The target is an HTH gntR-type domain-containing protein.

Target sequence: MIRRSTLRSQIASALRDEILAGRLATGRPFTVKEIAEQYGVSATPVREALVDLAAQGLLDIEQHRGFRVREYTLQDYREMCDARRLVVDSLFRDDGPGPRSGADAGAGSGSEAGDDAGGAAGAGSSGGARTGPLSAVDPAALASVRRRADAAQRAARAGDLDVLIAYDLRFWRELSGLLGNSHICDFLDRLRVQCWVYAVPQLRARPRLCGRLWAGHGALLDAVEAGDGAAAREIIASYDAHALAQVEEAAGEVRGRPDEGPEGP

Starting nanobody, numbered sequentially along its chain: QGQLVESGGGLVQPGGSLRLSCADAGDAFRISTLAWYRQAPGKERELVARIYNLGSIRYADFVKGRFTISRDNAKSTLYLQMNSLKPEDTAMYYCARQDLSPGGDEYWGQGTRVTVSA

Predicted structure:
């Protein structure tokens, strides 16, 4: 079945792939008309897709109908990762923060499970292993997050960066949506897109990506589904450390550390 | 829906050519991102070529100009023209429809075998 609203979304996805792959030149302005002509489609869905991508932090809007691929620095990347970490960490501290999440603190997880989702208790009775924040969610929603995780892991292991980015972004958005705060989800989604805009050129410069891309999506979902907030936070910290190491290695390793002739003067 | 059916595989000498076809019975062919993947025995499935719904094309590095992906929307058929075939191209070749938009999923065919040997 053809989805009626998908042309705008399909154009946005195709343009996102071009931007993140570096096939659409950074720093050089382009117009709705140029993109529409290049793809053989009308201007309206192209304009809508470009505005959507700008809202996601992939593009800057230039004066009068122009767009430019957004450029970030290594310092921007570090600051964006820090902001992302602070917010994500807070999501899992409420569920049993830190090393105490596994100790008899079942009270804390019981409180969270006692949220408004009591109606799903019957489905969650299989051995109590589902007492985390996801124990009350629709099994179809969990299955969707699992499909995103599987696709992202497969792409990461294969070194297929284009597919990885698409399903990584979708995985995080869907996972965060299950935690019930759309404002935090939107904030994190924007930061994650921005981080990818910086990271992709660094990753594509590597001679081989197979085996170098983070593929912990399934393990993260397992930890969240089990209600193990400490494990989830640890896996997310590993993701952040891995991501930062990749971009810092690319940016700094060639010249070594800034030496004693520091100067900008 | 959309069942993907590959054809055109076979045995060919090194340096030879084959043209793979993938028929898509579904309605969404012309608005889909489509790809060819391959999997050699004991190896992981890898991208060969992808054609996006707006016409951009990506080839794997190992293709090096030897293969050409194309689609015929009127016939709902994806093609892979493979020239200058090498023994290392021996694999099962799969057609895929990859909806990379939000909410999208992957659909795969059953595969067609390509064998390149003297």

Every structure and every change in binding described here is a prediction, not a measurement.

## Leu100 to Ile

Does changing the binder's leucine 100 to isoleucine reduce its predicted affinity? No, it raises it greatly.

The starting design has no reliable bound position, so contacts can't be compared. In the mutant, Ile100 in CDR3 rests against target Asp17, Leu20 and Ala166, and its backbone hydrogen-bonds to Asp17. Isoleucine branches closer to the backbone than leucine, which may suit this partly hydrophobic patch. This mutant becomes the reference, the design that substitutions are made in and compared with.

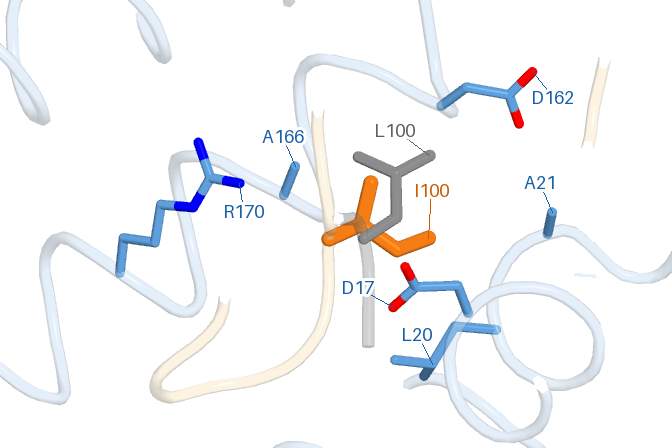
Leucine 100 (gray, overlaid on the mutant's pose) to isoleucine (orange), with target residues including Asp17, Leu20 and Ala166 in blue. The close-ups each come from a single predicted structure, whose polar contacts are dashed; the text goes by what most predictions agree on, which may be fewer bonds.

## Asn53 to Pro

With asparagine 53 changed to proline, would the binder hold on more firmly? No, far less firmly, according to the prediction.

Asn53 in CDR2 hydrogen-bonds to target Glu18, Tyr39 and the backbone of Ala14, while its own backbone also bonds to Glu18. Proline has neither a polar side chain nor a backbone NH, which may be why the mutant can't be placed reliably.

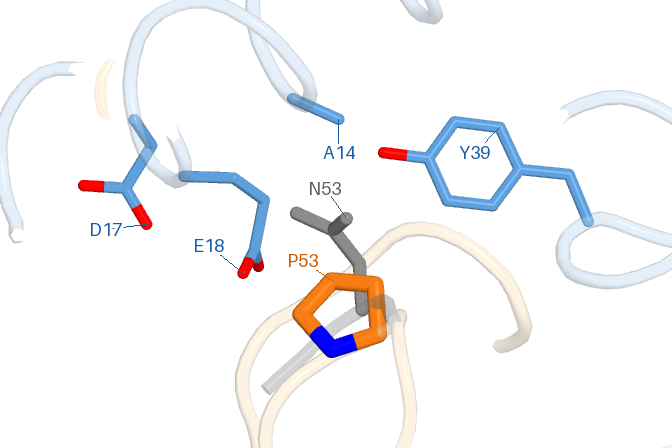
Asparagine 53 to proline, beside target Ala14, Glu18 and Tyr39.

## Thr33 to Val

Could changing threonine 33 to valine give the binder a tighter hold? No, the modelled hold is much looser.

Thr33 in CDR1 only grazes target Glu18, yet swapping its hydroxyl for a methyl leaves no convincing complex. The contacts don't explain so large a loss.

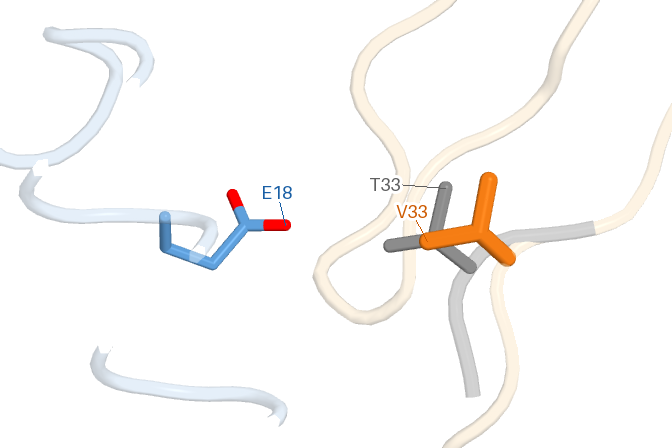
Threonine 33 to valine, near target Glu18.

## Tyr52 to His

Is it true that changing tyrosine 52 to histidine leaves binding unaffected? No, predicted binding drops sharply.

Tyr52 in CDR2 lies against target Arg23 and Asp162 and hydrogen-bonds to the latter. With histidine, the binder's position is uncertain. The smaller ring may be unable to span both residues.

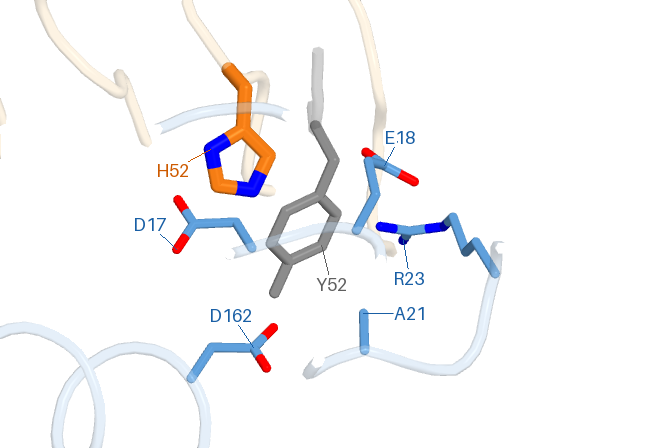
Tyrosine 52 to histidine, with target Arg23 and Asp162.

## Pro102 to Gln

What effect does changing proline 102 to glutamine have on computed affinity? Nothing discernible, so the reference keeps proline.

Pro102 in CDR3 sits against target Leu169, Asp189 and Val193, whereas glutamine just brushes Ser13 and Arg170. Binder Gly104 gains a backbone hydrogen bond to target Tyr167, and binder Asp99 loses one to Arg170. The loop seems able to trade contacts here.

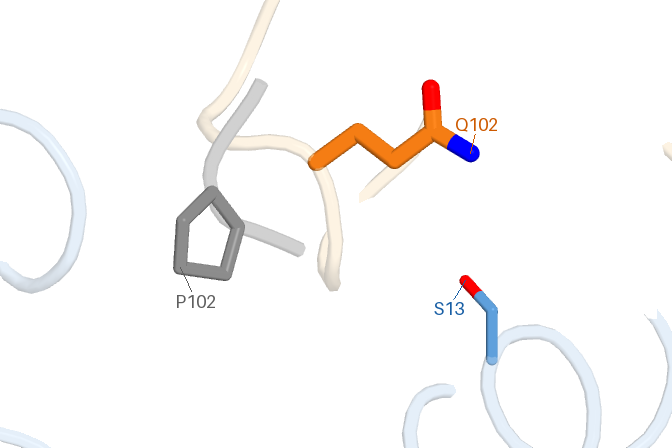
Proline 102 to glutamine, overlaid on the mutant's pose near target Ser13.

## Asn53 to Tyr

Is the asparagine 53 to tyrosine mutant better than the reference, worse, or the same? It is predicted to bind worse.

Of asparagine's contacts, tyrosine retains only the packing against target Ala14, and the binder shifts. New hydrogen bonds join binder Tyr37 and Ser56 to target Asp160 and Glu18, respectively, but CDR1 loses contacts with target Gln10, Ile11 and Gly40. The bulky ring probably can't reproduce the amide's bonding geometry.

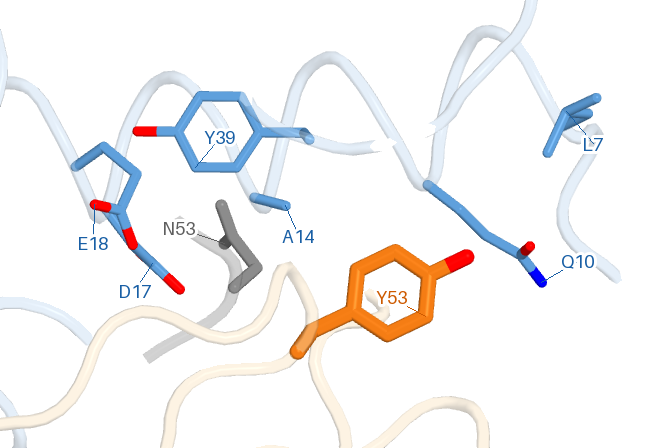
Asparagine 53 to tyrosine, among target Gln10, Ala14, Glu18 and Tyr39.

## Tyr52 to Lys

Does changing tyrosine 52 to lysine reduce the binder's affinity? Yes, the predicted reduction is large.

Lysine could in principle pair with target Asp162, but no dependable complex emerges. A flexible, charged chain appears to be a poor replacement for a ring lying against target Arg23.

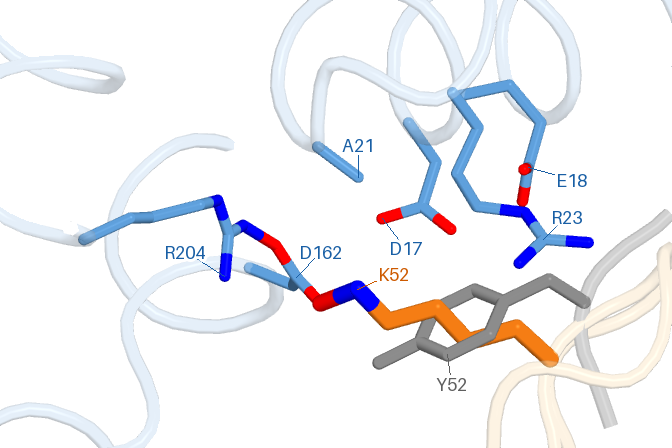
Tyrosine 52 to lysine, with target Arg23, Asp162 and Arg204.

## Leu54 to Asn

If leucine 54 were changed to asparagine, would the binder grip more firmly? No, the expected grip is far weaker.

Leu54 in CDR2 nestles among target Glu18, Leu24, Ile35, Gln38 and Tyr39, with a backbone hydrogen bond to Glu18. The mutant has no well-defined placement, plausibly because a polar amide is costly to bury against these greasy surfaces.

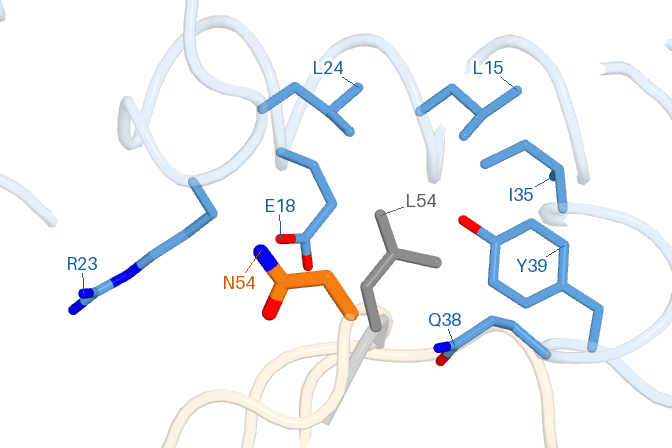
Leucine 54 to asparagine, overlaid on the reference pose among target Glu18, Leu24, Ile35, Gln38 and Tyr39.

## Asn53 to Asp

Could changing asparagine 53 to aspartate tighten the binder's hold? No, the computed hold is looser.

Aspartate keeps the shape but loses the amide's hydrogen-bond donor, and it would put a negative charge beside target Glu18. Either could explain why the bound position becomes uncertain.

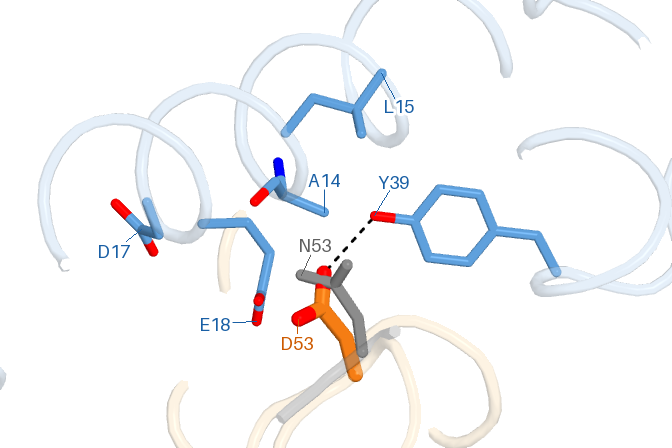
Asparagine 53 to aspartate, beside target Ala14, Asp17, Glu18 and Tyr39.

## Tyr52 to Arg

Is binding unaffected by changing tyrosine 52 to arginine? No, it is predicted to fall steeply.

This mutant can't be positioned with confidence either. Repulsion from target Arg23 may contribute, but histidine, lysine and arginine all lack tyrosine's hydroxyl-bearing ring, the likelier common cause.

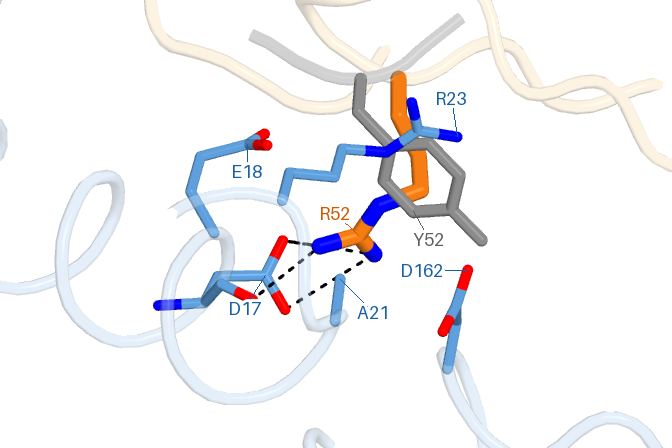
Tyrosine 52 to arginine, with target Ala21, Arg23 and Asp162.

## Gly103 to Glu

How does changing glycine 103 to glutamate affect affinity? The prediction shows no clear effect, and glycine stays.

Gly103 in CDR3 makes only glancing contact with target Arg173, while glutamate forms a salt bridge with target Arg16. The cost of ordering and desolvating the side chain may cancel that gain.

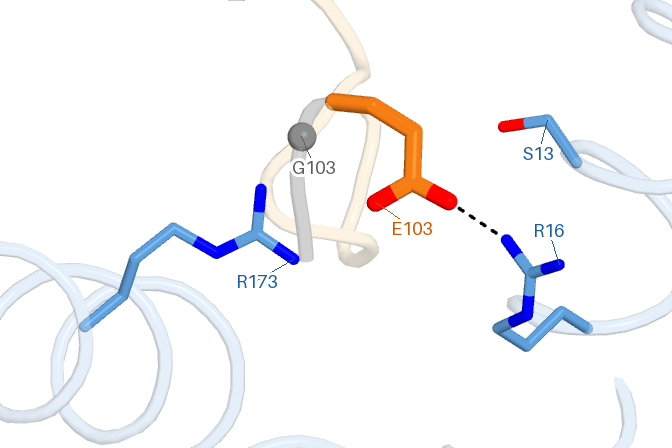
Glycine 103 to glutamate, near target Ser13, Arg16 and Arg173.

## Asp105 to Arg

Does the aspartate 105 to arginine mutant bind better than the reference, worse, or the same? Far better in the prediction, and it becomes the new reference.

Both side chains at this CDR3 position merely skim target Arg170. Elsewhere, binder Gly104 gains a backbone hydrogen bond to Arg170 and binder Ile100 meets target Asp162, although binder Arg58 nears the similarly charged target Arg23. The benefit may be indirect, since the residue's own contacts don't account for it.

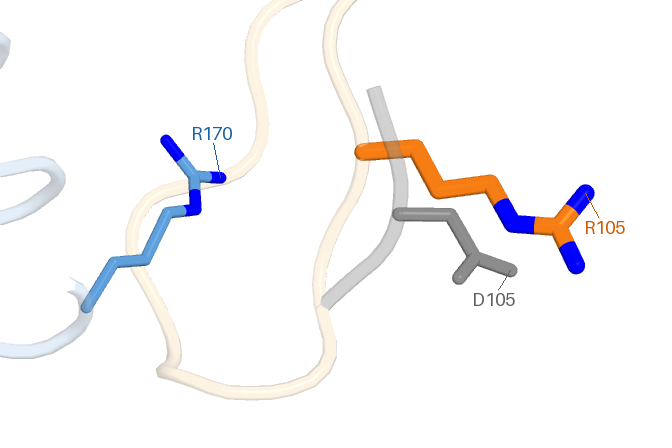
Aspartate 105 to arginine, beside target Arg170.

## Ile31 to Phe

Does changing isoleucine 31 to phenylalanine lower the binder's affinity? No, predicted affinity rises, and the substitution joins the reference.

Ile31 in CDR1 touches target Gln10 and Tyr39. Phenylalanine keeps both and also lies against Leu7, Ile11 and Ala14, suggesting that the larger ring covers this hydrophobic helix face better. The backbones of binder Ile100 and Ser101 gain hydrogen bonds to target Arg170, while binder Arg30 loses its packing against target Tyr39 and Gly40.

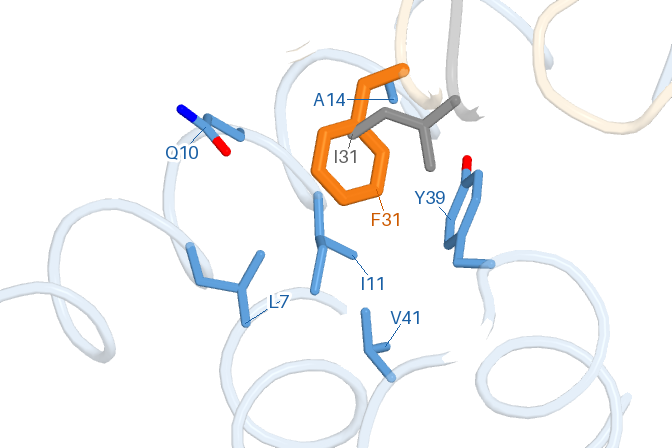
Isoleucine 31 to phenylalanine, among target Leu7, Gln10, Ile11, Ala14 and Tyr39.

## Arg30 to Asn

With arginine 30 changed to asparagine, would the binder hold on more firmly? No, it is expected to hold about as firmly, so arginine stays.

Arg30 in CDR1 hydrogen-bonds to the backbones of target Tyr39 and Gly40. Asparagine keeps the bond to Tyr39, so the one to Gly40 seems dispensable.

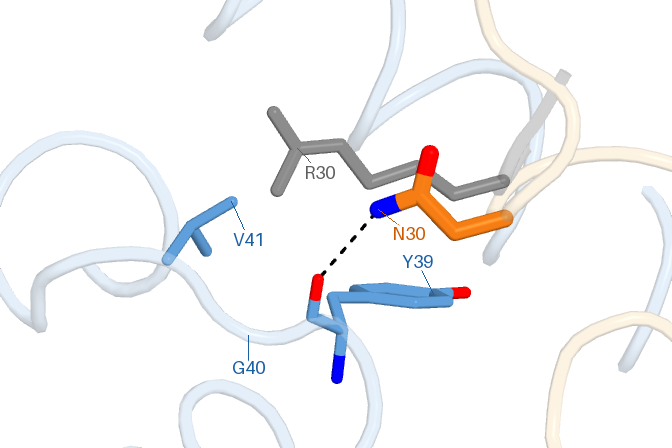
Arginine 30 to asparagine, near target Tyr39, Gly40 and Val41.

## What the predictions favor

The best design combines leucine 100 to isoleucine, aspartate 105 to arginine and isoleucine 31 to phenylalanine, and is predicted to bind far better than the start.

Its sequence: QGQLVESGGGLVQPGGSLRLSCADAGDAFRFSTLAWYRQAPGKERELVARIYNLGSIRYADFVKGRFTISRDNAKSTLYLQMNSLKPEDTAMYYCARQDISPGGREYWGQGTRVTVSA

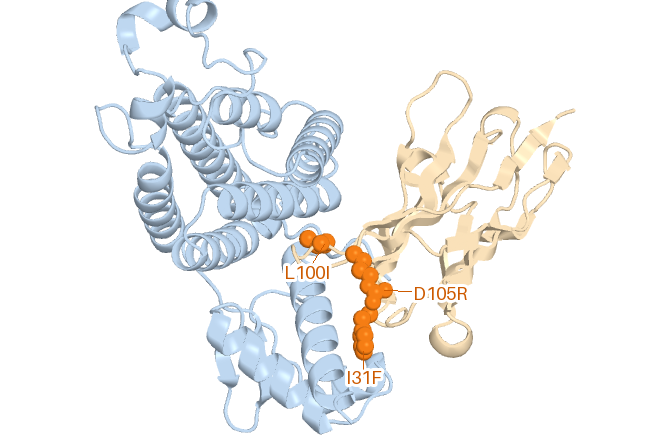
The final complex, with the target pale blue, the binder pale orange and the side chains that differ from the start as orange spheres.

The predictions favor a binder whose CDR2 offers a hydroxyl-bearing ring at 52 for target Arg23 and Asp162, a small neutral amide at 53 for Ala14, Glu18 and Tyr39, and a hydrophobic side chain at 54 for the patch around Leu24. On either side, they favor an aromatic ring at 31 against the target's Leu7 to Ala14 helix face, and isoleucine at 100 against target Leu20 and Ala166, with the CDR3 backbone bonding to Asp17 and Arg170. Arginine is preferred to aspartate at binder position 105, and threonine to valine at 33, despite little direct contact.

Binder positions 30, 102 and 103 each tolerate the one alternative tried. The choices to avoid for predicted binding are histidine or a positive charge at 52, proline, a bulky ring or an acid at 53, and a polar amide at 54.